# A nanobody against a putative thymidylate synthase

The target was a putative thymidylate synthase from Synechococcales, possibly a single domain of it.

Target sequence: MNQRLQAESLLRVFVRGQLASFYWGQFASSLIDLGLSSDESVDVRVETNASSTRLWLTPKRGSERYVAIVHFNGSKLVCVQ

Starting nanobody (VHH) sequence: QVQLVESGGGLVQAGGSLRLSCAASGRTFSYSYMGWFRQAPGKERDIVAAISPTGRFTYYADSVKGRFTISRDNAKNTVYLQMNSLKPEDTAVYYCNAITFSDDDNDPKFSWGQGTQVTVSS

The predicted pose of the binder on its target:
Amino acid sequence: MNQRLQAESLLRVFVRGQLASFYWGQFASSLIDLGLSSDESVDVRVETNASSTRLWLTPKRGSERYVAIVHFNGSKLVCVQ
Amino acid sequence: QVQLVESGGGLVQAGGSLRLSCAASGRTFSYSYMGWFRQAPGKERDIVAAISPTGRFTYYADSVKGRFTISRDNAKNTVYLQMNSLKPEDTAVYYCNAITFSDDDNDPKFSWGQGTQVTVSS
């Protein structure tokens, strides 16, 4: 099982969940609030405020770090992965 | 593309229950975020409840929390809203909504049903 593929899949589902959540009212504050989870091989951090939400995934092994950001700029949502 | 048809609305006395259904057609239902919105006369359309494609994430407006339950049956391409302990302020047209993302990007596509009337009398 490829940890990069798992991380990229989780980031994609996070971004989509947060886009939907924002259309419903506000960004969610955690993976659990989005109905998502990760395994013990990855450290997870979510930071959310009224205009943006960010997910960091840091595998416990290796040097790669995965980030997704969803940001509302006052008129539309912008996503960075 | 998802086409949506709501049903199950009607007239009910306060304290009663109704179950709304939203039948979806199209290939992407199991991949769509589904929601219920409502609009009372003279008011803006407001979110009521929403559910993720797998059903593991649900959202409820504070005004309905504990009284309404959203669910989905992906085999039947249907989303439901169970409404219990209904109040006159729940009177509105209820709309089903779908948010669908393509595999290529995160651009959402929105679909709306035509709505079903719910009237709660005291």
């Amino acid at each position: 099982m490829n940890q990069r593929l798992q991380a990229e899949s989780l980031l994609r589902v996070f971004v989509r969940g947060q886009l939907a959540s924002f259309y419903w009212g506000q960004f969610a504050s955690s993976l659990i609030d989005l109905g998502l989870s990760s395994d013990e091989s990855v450290d997870v951090r979510v930071e959310t405020n009224a205009s943006s939400t960010r997910l960091w995934l840091t595998p416990k092994r290796g040097s790669e770090r995965y980030v997704a950001i969803v940001h509302f700029n006052g008129s539309k949502l912008v996503c960075v992965q | 593309q998802v086409q949506l048809v709501e049903s199950g609305g009607g007239l009910v006395q306060a304290g009663g229950s109704l179950r709304l259904s939203c039948a979806a057609s199209g290939r992407t239902f199991s991949y769509s975020y589904m929601g219920w919105f409502r609009q009372a006369p003279g008011k803006e359309r407001d979110i009521v409840a929403a559910i993720s494609p797998t059903g593991r994430f649900t959202y409820y407006a504070d005004s309905v929390k504990g009284r309404f339950t959203i669910s989905r049956d992906n085999a039947k391409n249907t989303v439901y809203l169970q409404m219990n302990s209904l109040k006159p302020e729940d009177t509105a047209v209820y709309y089903c909504n779908a948010i669908t993302f393509s595999d290529d990007d995160n651009d959402p596509k929105f679909s709306w049903g035509q709505g079903t009337q719910v009237t709660v009398s005291s």

The site was mostly helical. One target helix presented Arg16, the small residues Gly17 and Ala20, and the aromatic pair Tyr23 and Trp24, while another contributed Asp33 and Leu34. The binder's CDR1 loop lay over Gly17 and Ala20, CDR2 faced Trp24 and Leu34, and CDR3 reached from Val15 to Tyr23. Numbering is sequential along each chain and follows no antibody scheme.

All structures and binding effects described here were inferred by computation, not observed in experiments. Each mutant was compared with the parent sequence, meaning the best design up to that point.

## The loops around the target's Arg16 to Trp24 helix

The first mutant changed binder Ile99 to Asn and Asp103 to Tyr, both in CDR3. Ile99 had rested against target Ala20 and Tyr23, while Asp103 had only grazed Arg16. With these mutations, the binder was predicted to grip the target far worse. No reliable bound arrangement emerged. A polar amide may have suited that hydrophobic patch poorly, although the two mutations were not separated.

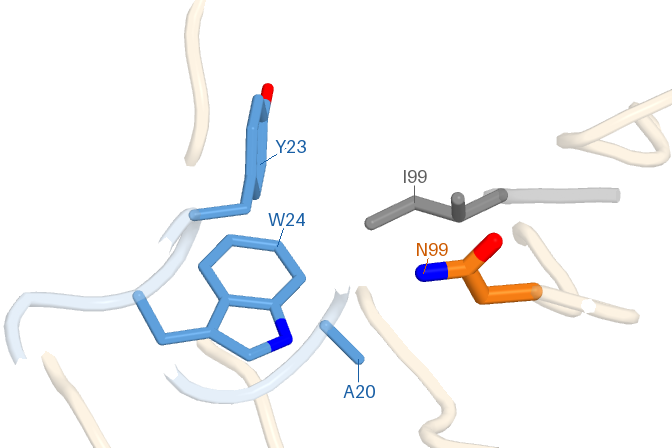
Ile99 to Asn near target Ala20, Tyr23 and Trp24, with the old side chain gray, the new one orange and target residues blue. These views use one predicted model apiece and draw its polar contacts as dashes; the text follows the consensus of the predictions, so the two can differ.

Next came Tyr33 to Arg in CDR1 and Asn106 to Phe in CDR3. Tyr33 had covered target Arg16, Gly17, Ala20 and Trp24 and hydrogen-bonded to the Gly17 backbone. Asn106 had touched Val15 and hydrogen-bonded to Arg16. The computed call was far worse. The binder could not be placed with confidence. Plausibly, target Arg16 had both acquired a like-charged neighbor and lost a hydrogen-bond partner.

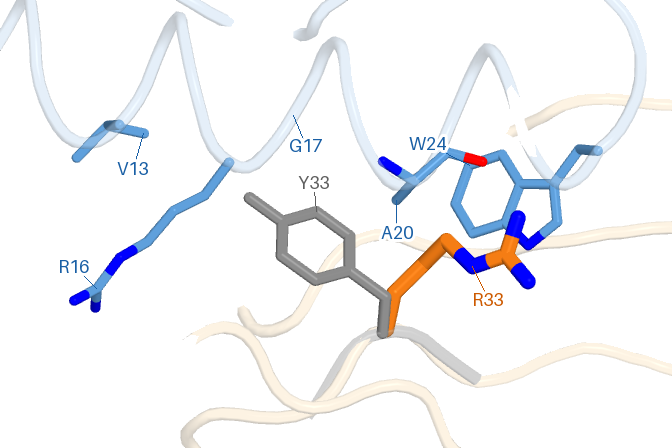
Tyr33 to Arg, overlaid on the parent's pose, near target Arg16, Gly17, Ala20 and Trp24.

Phe57 to Tyr added a hydroxyl to a CDR2 ring that had leaned on target Trp24, Asp33 and Leu34. Predicted affinity stayed about the same, and the parent sequence was kept. Tyrosine met the same residues, suggesting that the ring did the work in this setting.

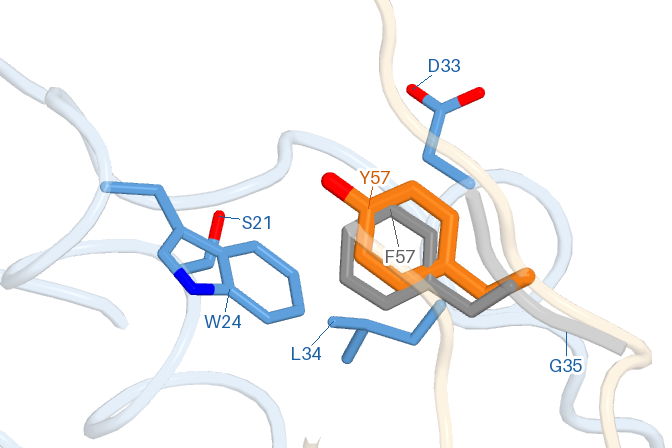
Phe57 to Tyr beside target Trp24, Asp33 and Leu34.

Another mutant paired Tyr31 to Asp in CDR1 with Phe101 to Ile in CDR3. Tyr31 had made no lasting contact, whereas Phe101 had lain against target Arg16 and Leu19. The modelled verdict was a large loss, and no dependable complex formed. A branched side chain may have been unable to replace a flat ring along the arginine, but this pair alone could not locate the cause.

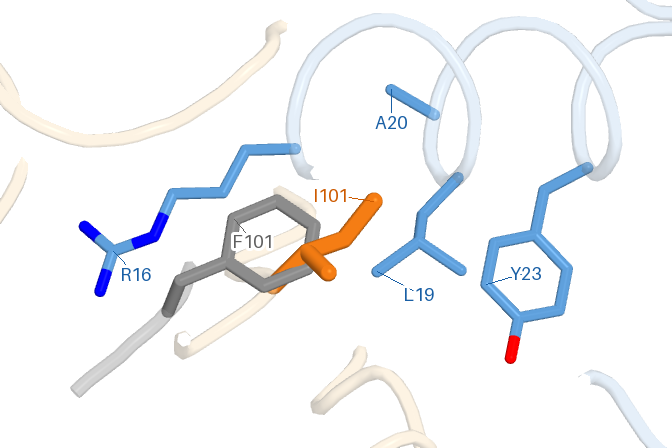
Phe101 to Ile, overlaid on the parent's pose, near target Arg16 and Leu19.

Tyr33 to His and Phe101 to Gln then altered both of the binder rings beside target Arg16. Once these mutations were made, the binder was expected to bind far more loosely. Its position on the target became uncertain. Both replacements were smaller and more polar, so either could have covered the helix less well.

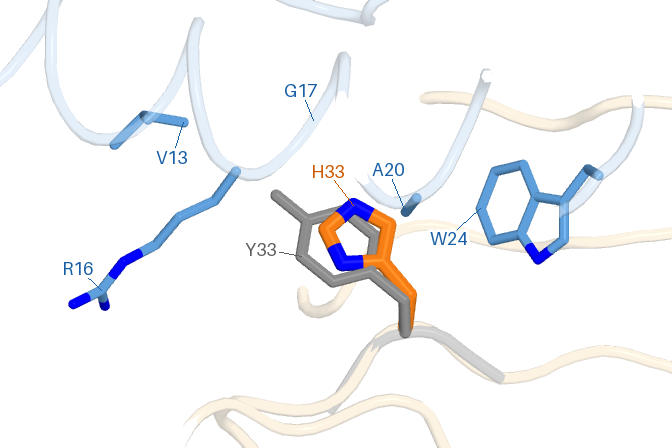
Tyr33 to His, overlaid on the parent's pose, near target Arg16, Gly17 and Trp24.

Tyr31 to Asp was also tried alone, at the CDR1 position that had lacked a steady partner. With this mutation, the binder was predicted to grip about as well as before, and the parent sequence stood. Asp31 likewise made no lasting contact. By inference, Phe101 to Ile had been the damaging half of the earlier pair.

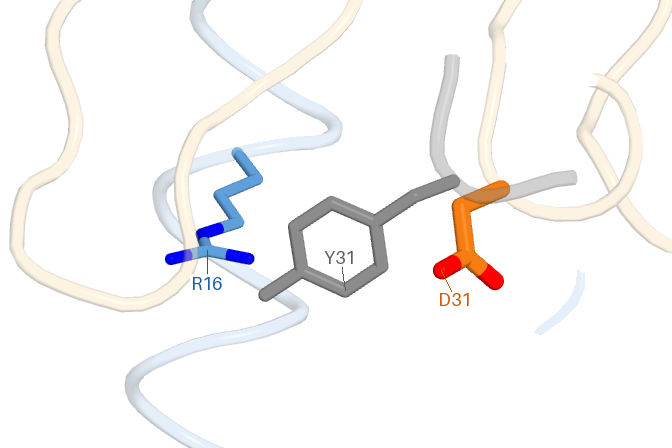
Tyr31 to Asp, shown with target Arg16.

Tyr33 to Leu put an aliphatic side chain where the binder's ring had spanned target Arg16, Gly17, Ala20 and Trp24. Here the predicted call was far worse, with no trustworthy placement of the binder. Hydrophobic character alone was apparently insufficient. Glycine and alanine leave a shallow hollow on a helix, which a broad ring probably filled better.

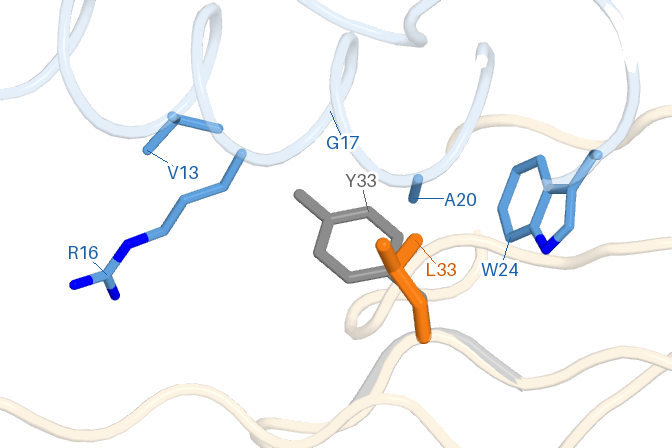
Tyr33 to Leu, overlaid on the parent's pose, near target Gly17, Ala20 and Trp24.

## The surface from target Gly17 to Gln26

The next mutant combined Thr28 to Gly in CDR1 with Tyr59 to Arg in CDR2. Thr28 had no regular contact with the target, and Tyr59 had only brushed Trp24. Predicted affinity went up, and this mutant became the parent sequence.

Arg59 hydrogen-bonded to the backbones of target Ser21 and Gln26 and to the Ser21 side chain. Gly28 remained out of steady contact, and binder Pro108 came away from target Tyr23. Arginine's long reach and multiple hydrogen-bond donors suit exposed oxygens, making it the likelier contributor, though it was never introduced alone.

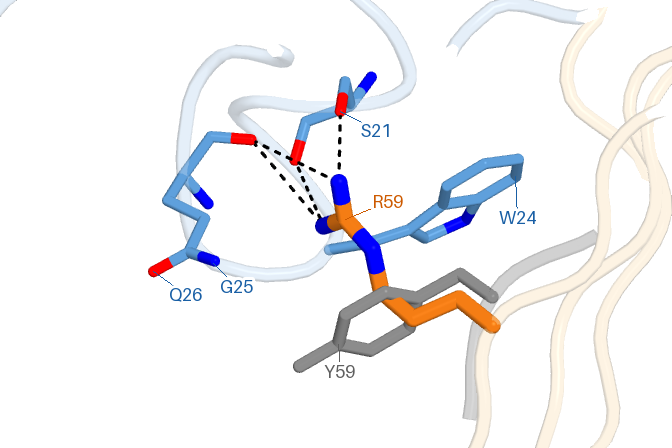
Tyr59 to Arg near target Ser21, Trp24 and Gln26.

On this background, Tyr33 to Phe removed the binder hydroxyl that had bonded to the backbone of target Gly17. The computed verdict was a loss. Phe33 still covered Arg16, Gly17, Ala20 and Trp24, but the hydrogen bond was gone. The ring therefore seemed sufficient to hold the arrangement, with the hydroxyl adding to the predicted affinity.

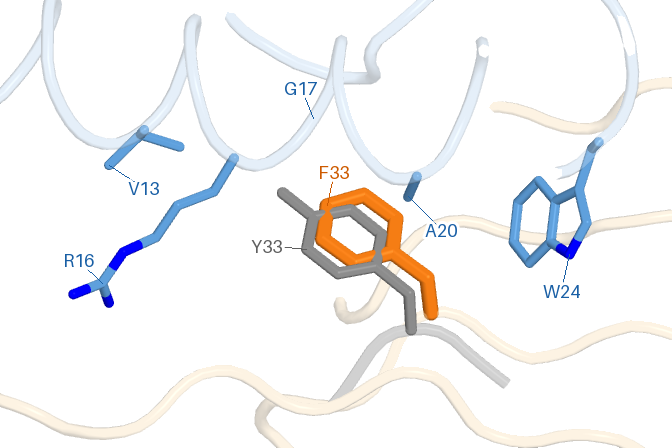
Tyr33 to Phe against target Arg16, Gly17, Ala20 and Trp24.

Tyr33 to Gln exchanged the same ring, over target Gly17 and Ala20, for a flexible amide. With glutamine in place, the binder was expected to bind far more loosely, and it found no convincing seat. Hydrogen-bonding capacity apparently could not substitute for a six-membered aromatic ring.

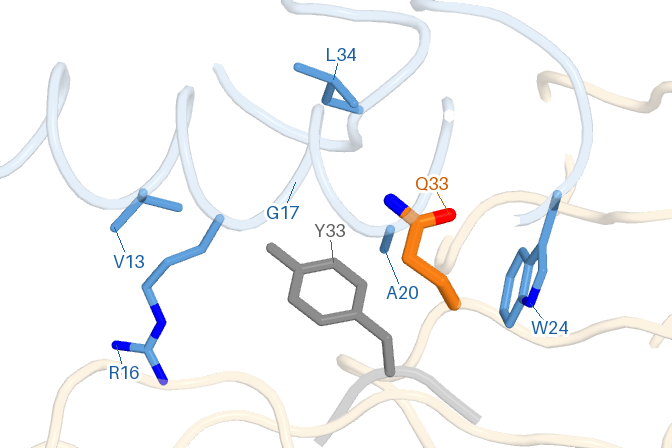
Tyr33 to Gln near target Arg16, Gly17, Ala20 and Trp24.

Binder Arg59 to Leu was then paired with Phe101 to Ala. Arg59 had bonded to target Ser21 and Gln26, and Phe101 had covered Arg16 and Leu19. With this pair, the modelled grip was far worse, and the parent sequence was retained. No reliable complex was available to inspect. Leucine's side chain cannot donate hydrogen bonds and alanine offers little surface, so either change could have mattered.

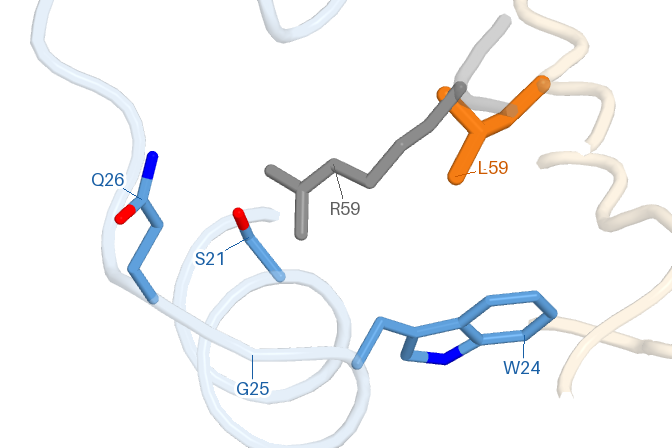
Arg59 to Leu near target Ser21, Trp24 and Gln26.

## CDR2 and the patch at target Trp24, Asp33 and Leu34

Phe57 to Tyr returned, now with Asp105 to Thr in CDR3. Phe57 had touched target Trp24, Asp33 and Leu34, while the backbone of Asp105 had hydrogen-bonded to Arg16. The computed call was better, and both mutations entered the parent sequence.

Tyr57 kept the ring's contacts and also touched and hydrogen-bonded to target Ser21. Thr105 preserved the backbone bond, and binder Arg59 settled against Gln26. Because Phe57 to Tyr had been neutral earlier, the gain could have reflected Thr105, the newly neighboring Arg59, or a combination of effects.

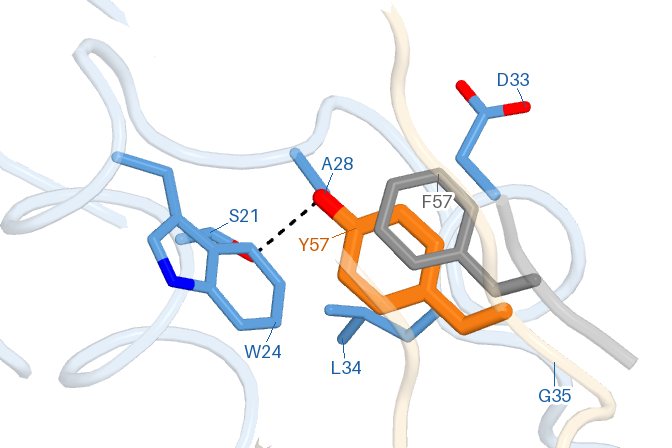
Phe57 to Tyr among target Ser21, Trp24, Asp33 and Leu34.

The following mutant carried Tyr57 to Val and, in CDR3, Phe110 to Trp. Tyr57 had bridged target Ser21, Trp24, Asp33 and Leu34, and Phe110 had rested on Tyr23. Predicted affinity went down. Val57 reached only Leu34, and binder Arg59 no longer lay against Gln26, while Trp110 still met Tyr23. The contacts pointed toward valine's short reach, without excluding a cost from the larger ring at 110.

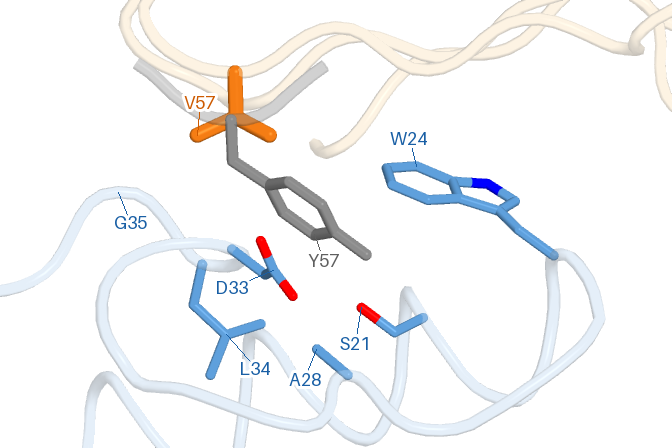
Tyr57 to Val near target Ser21, Trp24, Asp33 and Leu34.

Tyr57 to Phe was next combined with Ser102 to Ala in CDR3. The tyrosine had hydrogen-bonded to target Ser21, and the serine's backbone to Arg16. The predicted verdict was neutral, so the parent sequence stayed.

Phe57 gave up Ser21 but kept its other partners, and Ala102 retained the backbone bond. Elsewhere in the binder, Arg59 picked up a hydrogen bond to Ser21, and Pro108 regained target Tyr23 as Phe37 lost it. These shifts may have offset one another, and the hydroxyl at 57 appeared dispensable.

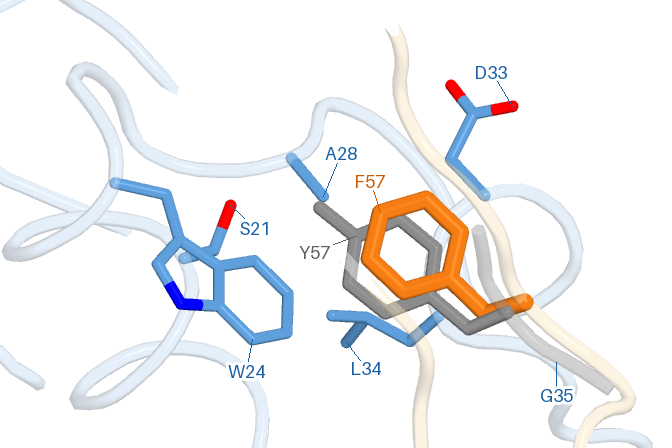
Tyr57 to Phe beside target Ser21, Trp24, Asp33 and Leu34.

Ala50 to Val and Tyr57 to Ile both lay in CDR2. Ala50 had sat against target Trp24, and Tyr57 had extended from Ser21 to Leu34. Once both were replaced, the binder was predicted to bind more loosely, and neither was kept.

Val50 still touched Trp24, but Ile57 met only Asp33, Leu34 and Gly35. Binder Arg59 lost its bond to the Ser21 backbone, while binder Phe37 and Arg56 parted from target Tyr23 and Gly35, respectively. Crowding at 50 or the missing ring at 57 could have shifted the interface.

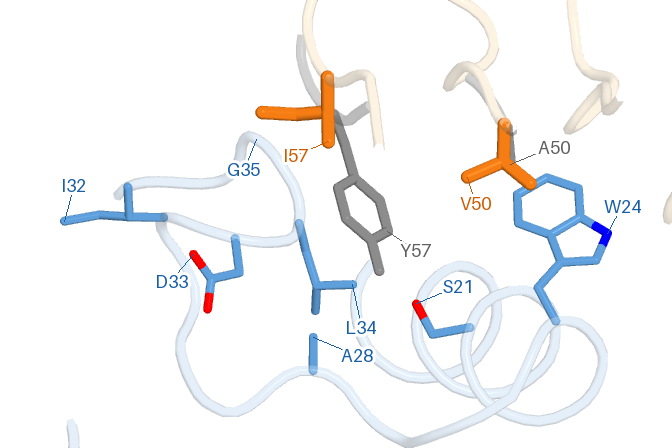
Tyr57 to Ile and Ala50 to Val near target Trp24, Asp33, Leu34 and Gly35.

Ser52 to Ile changed a CDR2 residue that had no consistent target contact. With this mutation, the binder was predicted to grip better, and it became the parent sequence. Ile52 lightly brushed target Trp24, Asp33, Leu34 and Gly35. Binder Arg59 gained a hydrogen bond to Ser21, while Arg56 left Gly35. Isoleucine may have filled spare room beside the hydrophobic patch, although such faint contacts explained the gain only partly.

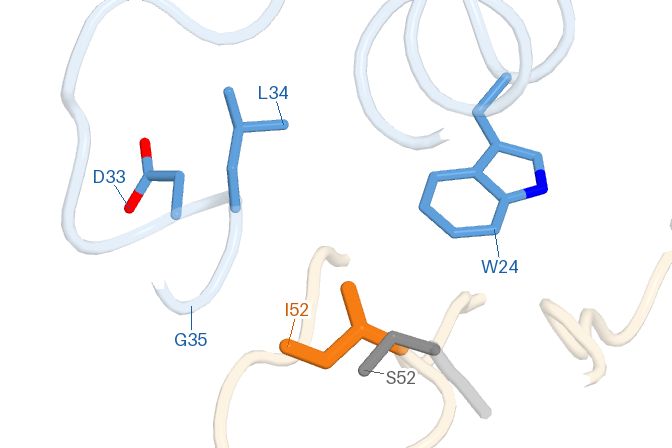
Ser52 to Ile beside target Trp24, Asp33, Leu34 and Gly35.

## The whole interface

The best design overall had this sequence: QVQLVESGGGLVQAGGSLRLSCAASGRGFSYSYMGWFRQAPGKERDIVAAIIPTGRYTRYADSVKGRFTISRDNAKNTVYLQMNSLKPEDTAVYYCNAITFSDDTNDPKFSWGQGTQVTVSS

It carried Thr28 to Gly, Ser52 to Ile, Phe57 to Tyr, Tyr59 to Arg and Asp105 to Thr. Its predicted binding was far better than that of the starting design, with moderate confidence in the interface. In this last model, binder Tyr57 hydrogen-bonded to target Asp33 instead of Ser21, and Tyr33 lacked its bond to Gly17, so individual hydrogen bonds deserved caution.

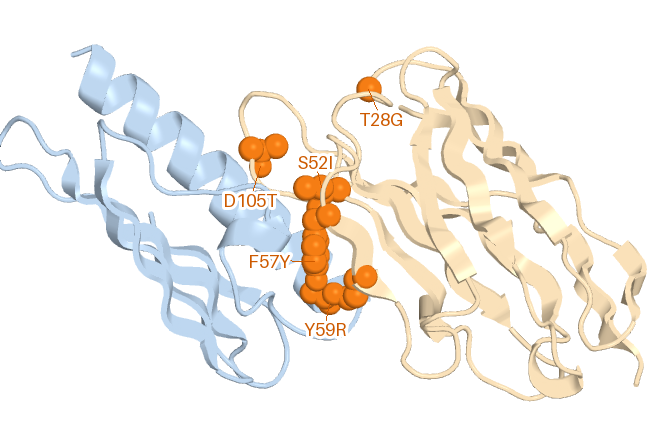
The final complex, with the target pale blue, the binder pale orange and side chains that differ from the start as orange spheres.

The predictions favored a binder that laid aromatic rings along the target helix. The clearest preference was tyrosine at 33, over target Gly17 and Ala20. Less direct evidence supported phenylalanine at 101 against Arg16 and Leu19, and isoleucine at 99 against Ala20 and Tyr23. Binder positions 102 and 105 held Arg16 through their backbones and tolerated the side chains tried.

In CDR2, the predictions favored tyrosine or phenylalanine at 57, arginine at 59 reaching target Ser21 and Gln26, and isoleucine at 52 beside Trp24 and Leu34. They disfavored every replacement tried for Tyr33, as well as the combinations that removed the ring at 57 or 101 or made position 99 polar.